# An antibody Fv against the SIGIRR TIR domain

The starting design is an antibody Fv that sits across helices and adjoining loops in the TIR domain of human single Ig IL-1-related receptor (SIGIRR). All structures and binding changes here are computed, not measured.

Target: KLYDAYVSYSDCPEDRKFVNFILKPQLERRRGYKLFLDDRDLLPRAEPSADLLVNLSRCRRLIVVLSDAFLSRAWCSHSFREGLCRLLELTRRPIFITFEGQRRDPAHPALRLLRQHRHLVTLLLWRPGSVTPSSDFWKEVQLAL

Starting design: VH: QVQLQESGPGLVKPSETLSLTCTVSGFSIDDQFLHWVRQAPGKGLEWLGVIKDEDLSAYNTPFTSRLTISVDTSKNQFSLKLSSVTAADTAVYYCARSDDLALEHWGQGTLVTVSS VL: EIVLTQSPDFQSVTPKEKVTITCRASQSVINFLHWYQQKPDQSPKLLIKHASTLVSGIPSRFSGSGSGTDFTLTINSLEAEDAATYYCQQVASTPRTFGQGTKLEIK

Predicted complex (target, then binder):
């Protein structure tokens, strides 16, 4: 495998900042992981591109930055469900990074679906304090990788 | 020993619903990806769909309006219902379990004939 | 939909010879291609997964190669029991599709 993780995230400014200025430095520079970053193909989806499948196959794990912005762009109930089914058959325990503000009631349908499948996926919660390198978030990411 | 066994009526009238059950032993189906595949007499294999559970499934495109795959974990069974059948639906139907996207375990198959 | 075209459709072969079956995909499937063997009146049996990985319990005379659009199944010393129909299957795209099959018979 060429990479430790494939990172799927939206190209919105907040998500790009999170990935490039928080997630990548913490995992690559501080912890030595090698990441493949992709802000074009949003997973899960029913029909991933051939290029995505090649790059995903070169990665040990999958990380999805499941922000509200990601969901607003990627959520289609049919495509998300079929994509998740295929993704779970393809990869070992996808990692979904969720954010504290998403705990509103009612919760987004994608979050409910993932919580119902905790035995098949890893759900990680990002809180404002998680930015601290010693926080439990980073221990949980390393354990999942 | 992993085993899958198809069961159901061998004859179905046109326009009615074809209904099959796959009984599984040797593993629990709630951890598995379960498929239906069919083979018309003298023809090749056709993938129909996969199910993990009621929320996670995918169907072969021409069948999305007619095909339902369901899971009953309490009986360790999963099922196929194909509505509005025609003679073109005559085939041997196989249930199967996948690992790593490959169909590693297959049932013996059951012939279903659609005829008046 | 990705179409898989196998060659040949049918081949009559002599025991101990090397047999090569090809599978060509209408678009790239990377290595998401599997090979199955189906003997008369039997269920298919998985031989090779992901283009080249031999399944446990399958004789080493079977091998697979290729990536992208062109794939090959090879039987390096045909045994009489290898008379069967062989199918490739792609799982890179939905719907998952099979090739039309290659039937091998013993001379």
């Amino acid at each position: 495998k060429l990479y430790d993780a494939y990172v799927s995230y939206s190209d919105c400014p907040e998500d790009r900042k999170f990935v490039n200025f928080i997630l990548k430095p913490q995992l690559e520079r501080r912890r030595g992981y090698k990441l493949f970053l992709d802000d074009r193909d949003l997973l899960p989806r029913a029909e991933p591109s051939a290029d995505l499948l090649v790059n995903l196959s070169r990665c040990r794990r999958l990380i999805v930055v499941l922000s509200d912005a990601f969901l607003s762009r990627a959520w289609c109930s049919h495509s998300f469900r079929e994509g998740l089914c295929r993704l779970l058959e393809l990869t070992r325990r996808p990692i979904f990074i969720t954010f504290e503000g998403q705990r509103r009631d009612p919760a987004h349908p994608a979050l409910r679906l993932l919580r119902q499948h905790r035995h098949l996926v890893t759900l990680l919660l990002w809180r404002p304090g998680s930015v601290t390198p010693s926080s439990d978030f980073w221990k949980e990411v390393q354990l999942a990788l | 020993q992993v085993q899958l066994q198809e069961s159901g009526p061998g004859l179905v009238k046109p326009s009615e619903t074809l209904s099959l059950t796959c009984t599984v032993s040797g593993f629990s189906i709630d951890d598995q990806f379960l498929h239906w595949v069919r083979q018309a007499p003298g023809k090749g294999l056709e993938w129909l769909g996969v199910i993990k559970d009621e929320d996670l499934s995918a169907y072969n495109t021409p069948f999305t309006s007619r095909l339902t795959i369901s899971v009953d974990t309490s009986k360790n069974q999963f099922s196929l219902k194909l509505s509005s059948v025609t003679a073109a639906d005559t085939a041997v139907y196989y249930c199967a379990r996948s690992d790593d996207l490959a169909l590693e375990h297959w049932g013996q198959g059951t012939l279903v004939t659609v005829s008046s | 939909e990705i179409v898989l075209t196998q060659s040949p459709d049918f081949q009559s072969v002599t025991p101990k010879e090397k047999v090569t079956i090809t599978c060509r995909a209408s678009q790239s499937v990377i290595n998401f291609l599997h090979w199955y063997q189906q003997k008369p009146d039997q269920s298919p049996k998985l031989l090779i997964k992901h283009a080249s990985t031999l399944v446990s319990g399958i004789p080493s005379r079977f091998s697979g190669s290729g990536s992208g659009t062109d794939f090959t199944l090879t039987i390096n010393s045909l045994e009489a029991e290898d008379a069967a129909t062989y199918y490739c299957q792609q799982v890179a795209s939905t719907p998952r599709t099979f090739g039309q099959g290659t039937k091998l018979e013993i001379k």

H: and L: mark the binder's heavy and light chains, and unprefixed residues belong to the target. Numbering is sequential along each chain.

Target E89 is held by H:H35, H:S98 and L:R96, with H:F33 and H:L101 resting against it. H:L56 nestles among L84, C85, L113 and H117, while H:D55 pairs with R81. L:I30 and L:F32 cover L53, V54 and L90 between them.

Each candidate is compared with the parent sequence, the best design so far. Its mutations are dropped unless stated otherwise.

## H:L101R/L:A92Q

Is binding impaired by H:L101R/L:A92Q? Yes, predicted binding is severely impaired. H:L101 lies against E89 and L90, and the L:A92 backbone hydrogen-bonds to R86. Longer polar side chains may crowd this area, but the candidate cannot be placed reliably.

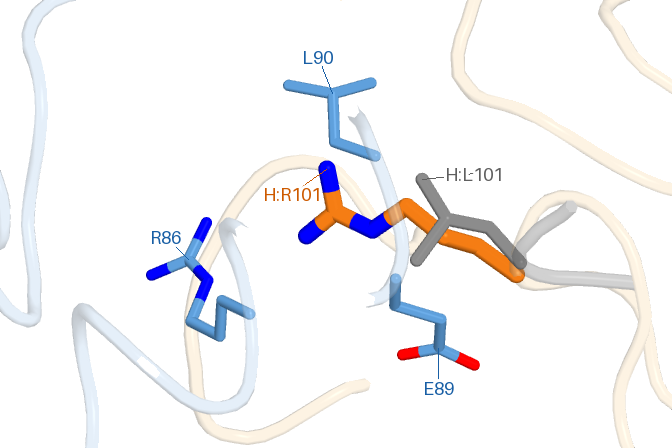
H:L101R is shown with target R86, E89 and L90, the old side chain gray, the new one orange and target residues blue. The close-ups each come from a single predicted structure, whose polar contacts are dashed; only those that persist from model to model count as bonds in the text.

## H:L56T/L:F32V

How does H:L56T/L:F32V alter recognition of the target? Predicted recognition worsens sharply. Both side chains shrink, plausibly uncovering the hydrophobic patches around L84 and L53, though there is no dependable structure to confirm it.

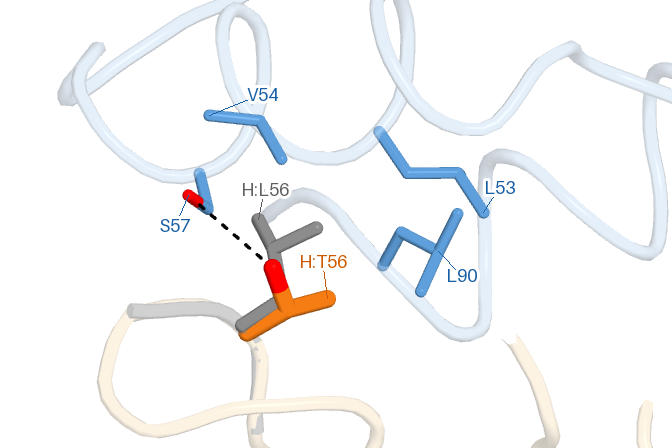
H:L56T is shown with target L53, V54, S57 and L90, the old binder overlaid on the new pose.

## H:L101V/L:F32Y

Would H:L101V/L:F32Y bind less well than the parent sequence? No, it is expected to bind about as well. Valine still reaches E89 and L90, suggesting that a smaller hydrophobic residue suffices. Tyrosine keeps L90 but loses L53, while L:T94 gains hydrogen bonds to E47.

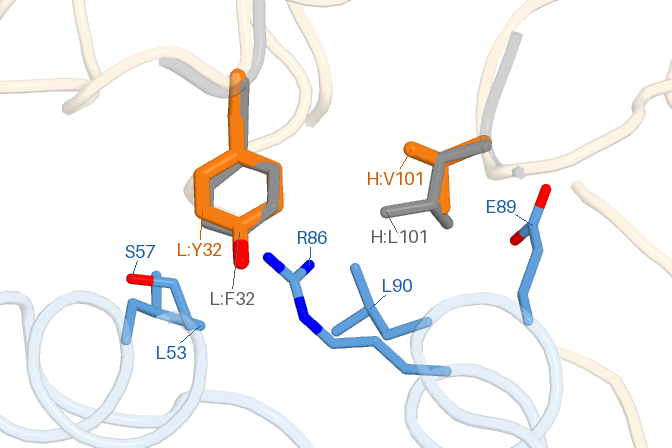
H:L101V/L:F32Y is shown with target L53, S57, R86, E89 and L90.

## L:F32T/L:V91E

Is L:F32T/L:V91E a stronger binder? No, modelled binding is similar. Glutamate adds a salt bridge to R86 but sits near the like-charged E89, and threonine gives up the ring's contacts with L53 and L90. Gains and losses may cancel.

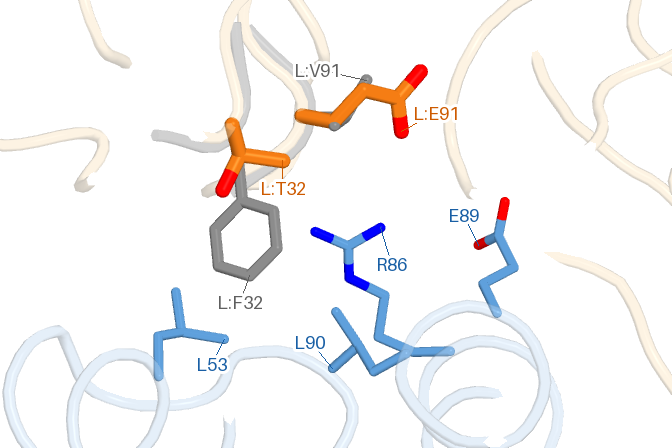
L:F32T/L:V91E is shown with target L53, R86, E89 and L90.

## H:K52G/L:T94A

Is binding impaired by H:K52G/L:T94A? Yes, heavily, in the prediction. Glycine removes the side chain that leans on L120, and alanine removes a hydroxyl at the fringe of A46, E47 and R86. The new arrangement is too uncertain to show which matters.

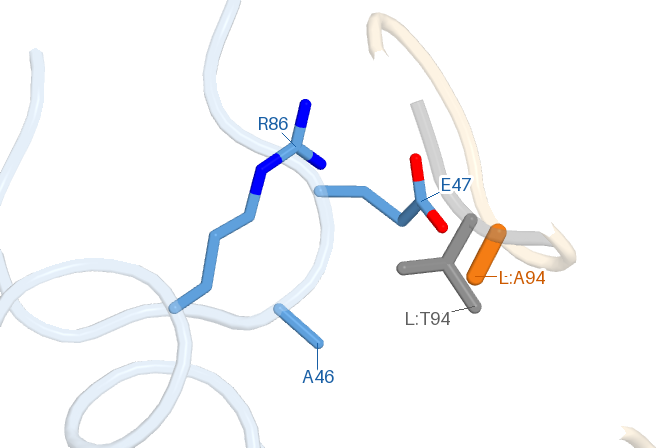
L:T94A is shown with target A46, E47 and R86.

## H:F33P/H:H35K

How does H:F33P/H:H35K alter recognition? Computed recognition is essentially unchanged. Lysine turns histidine's hydrogen bond with E89 into a salt bridge. That may help offset proline's lost contact with C85 and L88, and the loss of the H:D55 bridge to R81.

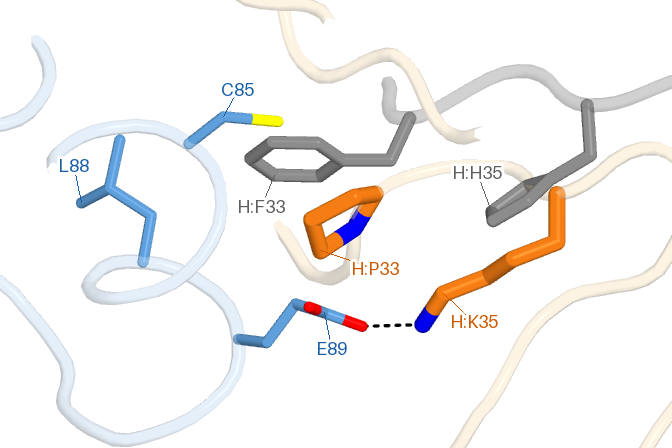
H:F33P/H:H35K is shown with target C85, L88 and E89.

## H:D53P/H:A58Y

Would H:D53P/H:A58Y bind less well than the parent sequence? Yes, it is predicted to bind less well. Proline cannot supply aspartate's hydrogen bond to H117, and tyrosine may be too bulky where alanine meets E82. Without a trustworthy pose, both explanations remain tentative.

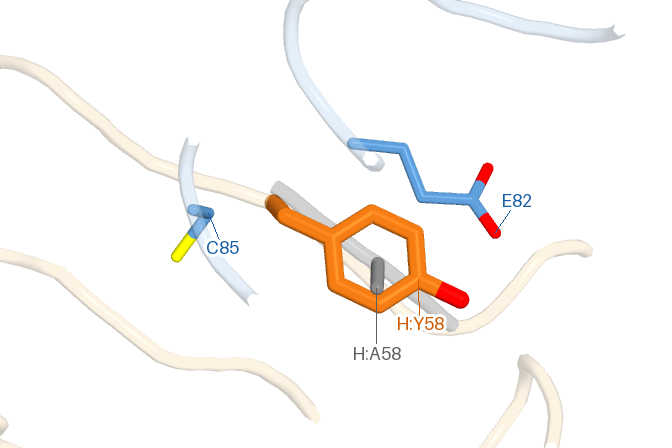
H:A58Y is shown with target E82 and C85.

## H:D55G/L:F32Y

Is H:D55G/L:F32Y a stronger binder? Yes, it is modelled as stronger and becomes the parent sequence. Glycine trades the R81 salt bridge for a backbone hydrogen bond, and tyrosine keeps L53 but leaves L90. H:D53 gains a hydrogen bond to H119 and the H:E54 backbone gains one to H117, perhaps because the loop settles differently.

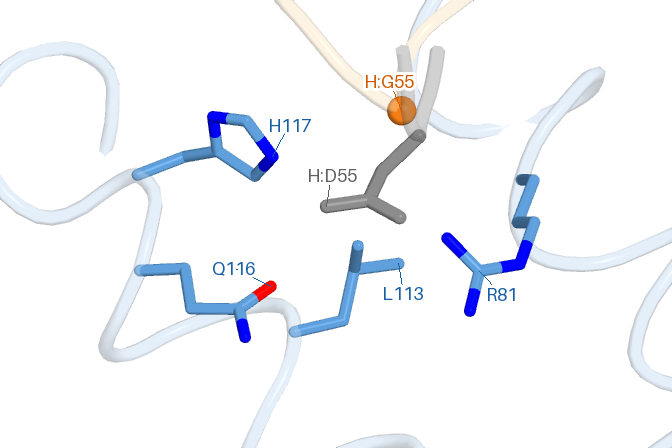
H:D55G is shown with target R81, L113, Q116 and H117.

## H:L101A/L:A92N

Is binding impaired by H:L101A/L:A92N? Yes, computed binding falls steeply. Alanine may be too short to replace leucine against E89, and asparagine may disturb the backbone bond to R86. No reliable placement emerges to test either idea.

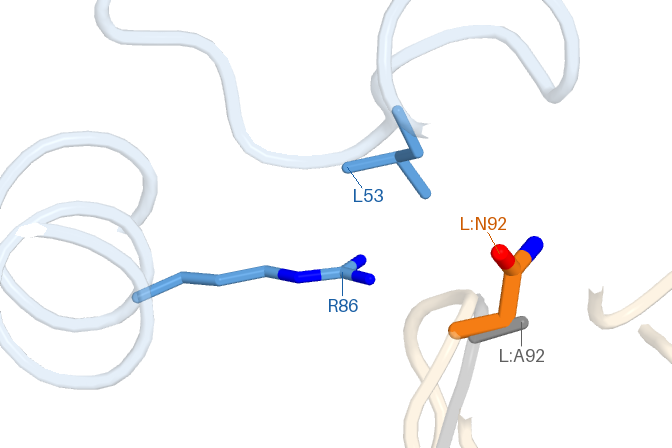
L:A92N is shown with target L53 and R86.

## H:L56I/L:Y32F

How does H:L56I/L:Y32F alter recognition? Predicted recognition improves, and both mutations are carried forward. Isoleucine keeps L84 and H117 and exchanges L113 for C85, while the restored phenylalanine moves from L53 to L90. A closer hydrophobic fit is plausible, though neither mutation can take sole credit.

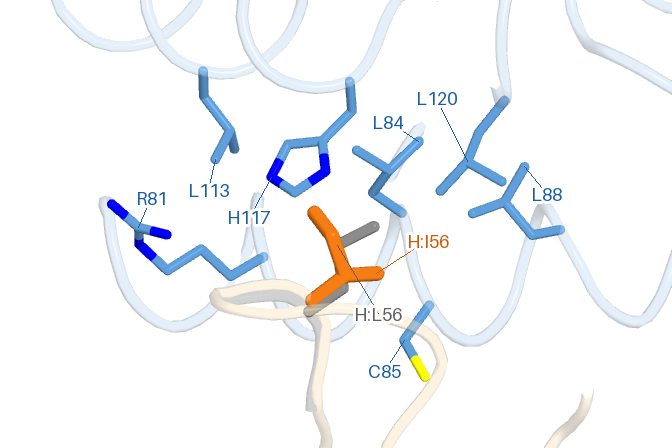
H:L56I is shown with target R81, L84, C85, L88, L113, H117 and L120.

## H:S57A/L:I30L

Would H:S57A/L:I30L bind less well than the parent sequence? No, expected binding is about level. Serine and alanine alike only graze R81, E82 and C85. Leucine loses A50 but still covers L53 and V54, apparently doing much the same job as isoleucine.

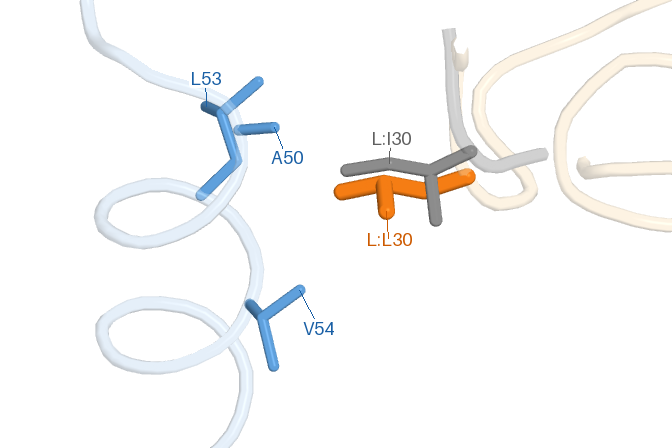
L:I30L is shown with target A50, L53 and V54.

## H:D53Y/H:I56L

Is H:D53Y/H:I56L a stronger binder? No, it is predicted to be much weaker. Tyrosine rests on H119 but forfeits aspartate's hydrogen bonds to H117 and H119. Leucine adds L113, yet H:E54 loses its bond to H117 and L:I30 leaves L53 and V54, suggesting a wider shift.

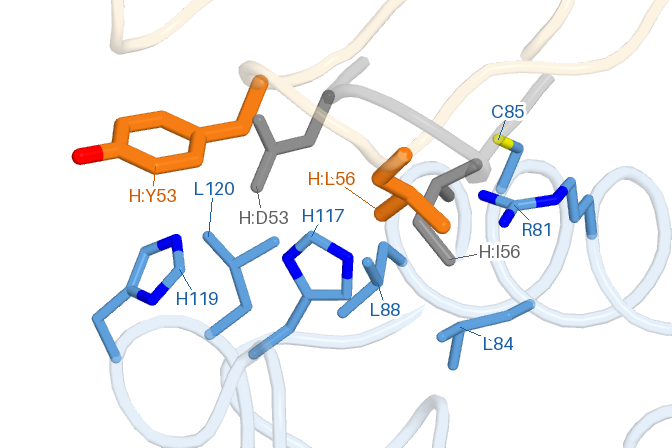
H:D53Y/H:I56L is shown with target R81, L84, C85, L88, H117, H119 and L120.

## H:G55D/L:P95R

Is binding impaired by H:G55D/L:P95R? Not at all; predicted binding is enhanced, and this becomes the parent sequence. Aspartate keeps the backbone bond to R81, restores the salt bridge and hydrogen-bonds to H117.

Where proline had no lasting contact, arginine bonds to E47 through its backbone, and L:S93 and L:T94 also engage E47. Removing proline frees a backbone NH, which may matter more than the added charge.

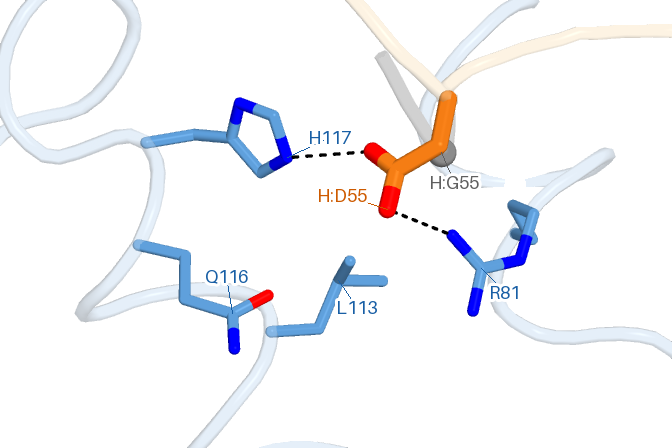
H:G55D is shown with target R81, L113, Q116 and H117.

## H:D55F/H:A58H

How does H:D55F/H:A58H alter recognition? Modelled recognition worsens greatly. Phenylalanine lies against H117 but loses all of aspartate's polar links, and H:D53 loses its bond to H119. Histidine adds a hydrogen bond to E82, seemingly too little to compensate.

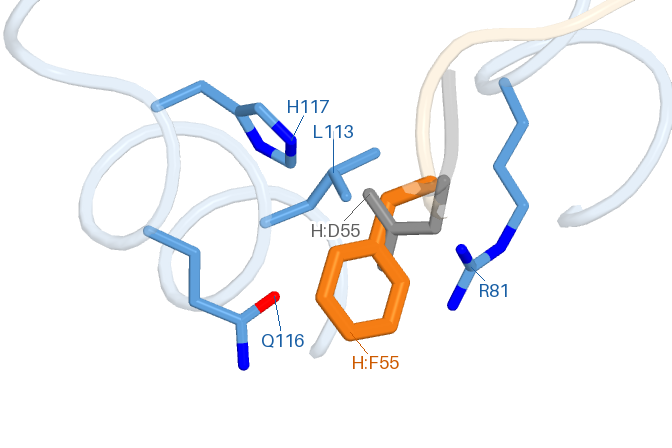
H:D55F is shown with target R81, L113, Q116 and H117.

## H:I56F/L:R95P

Would H:I56F/L:R95P bind less well than the parent sequence? Yes, far less well, by prediction. A ring may overfill isoleucine's niche among L84, C85, L88 and H117, and proline cannot donate the backbone bond to E47. How this candidate sits remains unresolved.

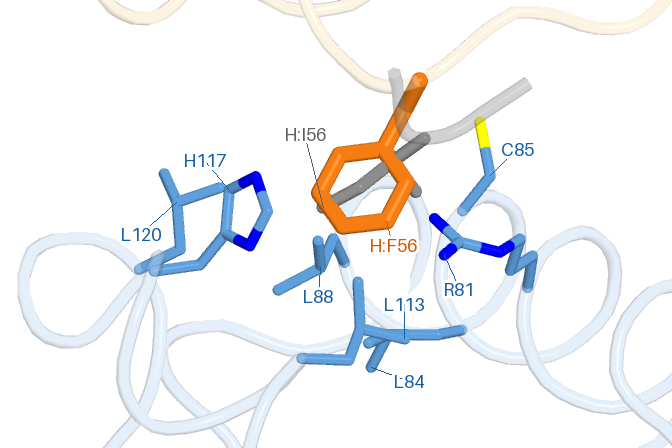
H:I56F is shown with target R81, L84, C85, L88, L113, H117 and L120.

## H:F33Y/H:I56L

Is H:F33Y/H:I56L a stronger binder? No, computed binding is about the same. Tyrosine adds hydrogen bonds to the target backbone at C85 and E89. However, both mutated residues lose L88 and H:D53 lets go of H119, which may even things out.

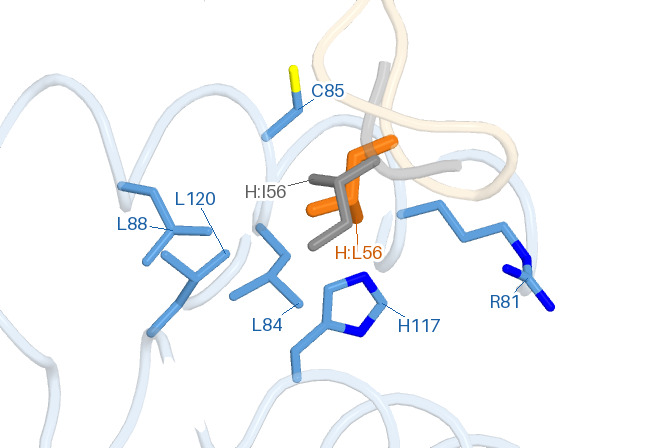
H:I56L is shown with target R81, L84, C85, L88, H117 and L120.

## H:S57T/L:T94L

Is binding impaired by H:S57T/L:T94L? Yes, predicted binding is impaired. H:T57 stays peripheral, like the serine before it. Leucine touches A46, E82 and R86 but lacks the hydroxyl to bond with the A46 backbone, and L:R95 loses its bond to E47. This target loop seems to prefer polar partners.

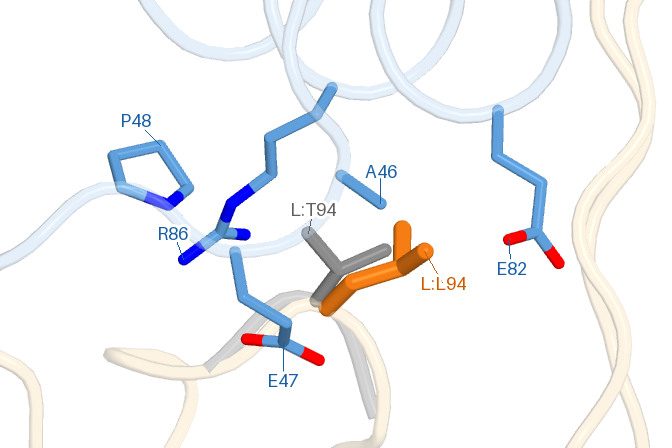
L:T94L is shown with target A46, E47, P48, E82 and R86.

## H:D53Y/H:I56L with H:D55 and L:R95 in place

How does H:D53Y/H:I56L alter recognition in this parent sequence? Predicted recognition is about unchanged. Tyrosine again forfeits both hydrogen bonds but now lies against H117 as well as H119. Leucine loses L88, which H:K52 picks up. The anchoring from H:D55 and L:R95 may cushion a previously costly pair.

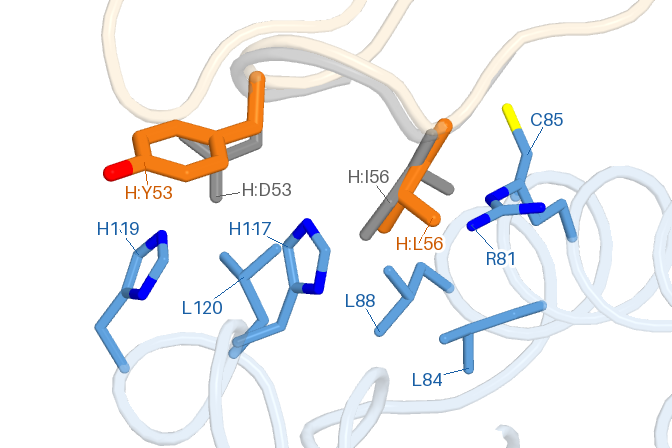
H:D53Y/H:I56L is shown with target R81, L84, C85, L88, H117, H119 and L120.

## What does this target want from a binder?

The best design overall is the H:G55D/L:P95R candidate. After the reversals along the way, it differs from the start only by H:L56I/L:P95R, yet is predicted to bind far better, with a confidently modelled interface.

Final design: VH: QVQLQESGPGLVKPSETLSLTCTVSGFSIDDQFLHWVRQAPGKGLEWLGVIKDEDISAYNTPFTSRLTISVDTSKNQFSLKLSSVTAADTAVYYCARSDDLALEHWGQGTLVTVSS VL: EIVLTQSPDFQSVTPKEKVTITCRASQSVINFLHWYQQKPDQSPKLLIKHASTLVSGIPSRFSGSGSGTDFTLTINSLEAEDAATYYCQQVASTRRTFGQGTKLEIK

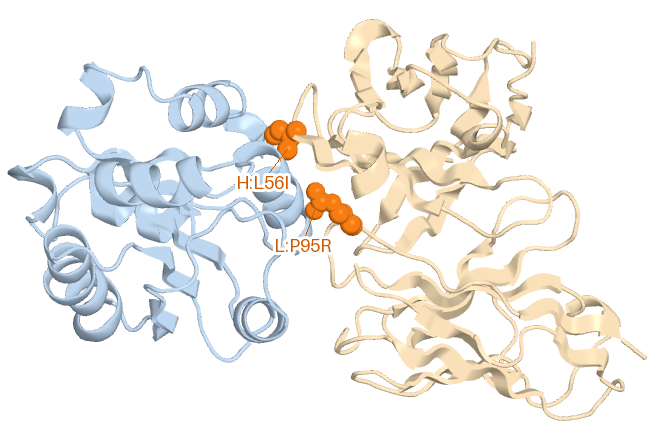
The final complex is shown with the target pale blue, the binder pale orange and side chains that differ from the start as orange spheres.

The predictions favor a branched aliphatic residue, H:I56, against L84, C85 and L88. Beside it they favor small polar partners: H:D55 for R81 and H117, and H:D53 for H117 and H119. At A46 and E47 they favor hydrogen-bond donors, supplied by L:S93, L:T94 and the backbone of L:R95.

Around E89, the favored design keeps the positive L:R96 and the hydrophobic H:F33 and H:L101. L:I30 covers L53 and V54, and the backbones of L:V91 and L:A92 hold R86.

Because mutations come in pairs, the cautions are provisional. Candidates predicted to be weaker put rings at H:55, H:56 or H:58, threonine at H:56, glycine at H:52, proline at H:53 or L:95, or nonpolar residues at L:94. Others combine arginine or alanine at H:101 with an amide side chain at L:92. Tyrosine at H:53 is a risk that appears to depend on the rest of the interface.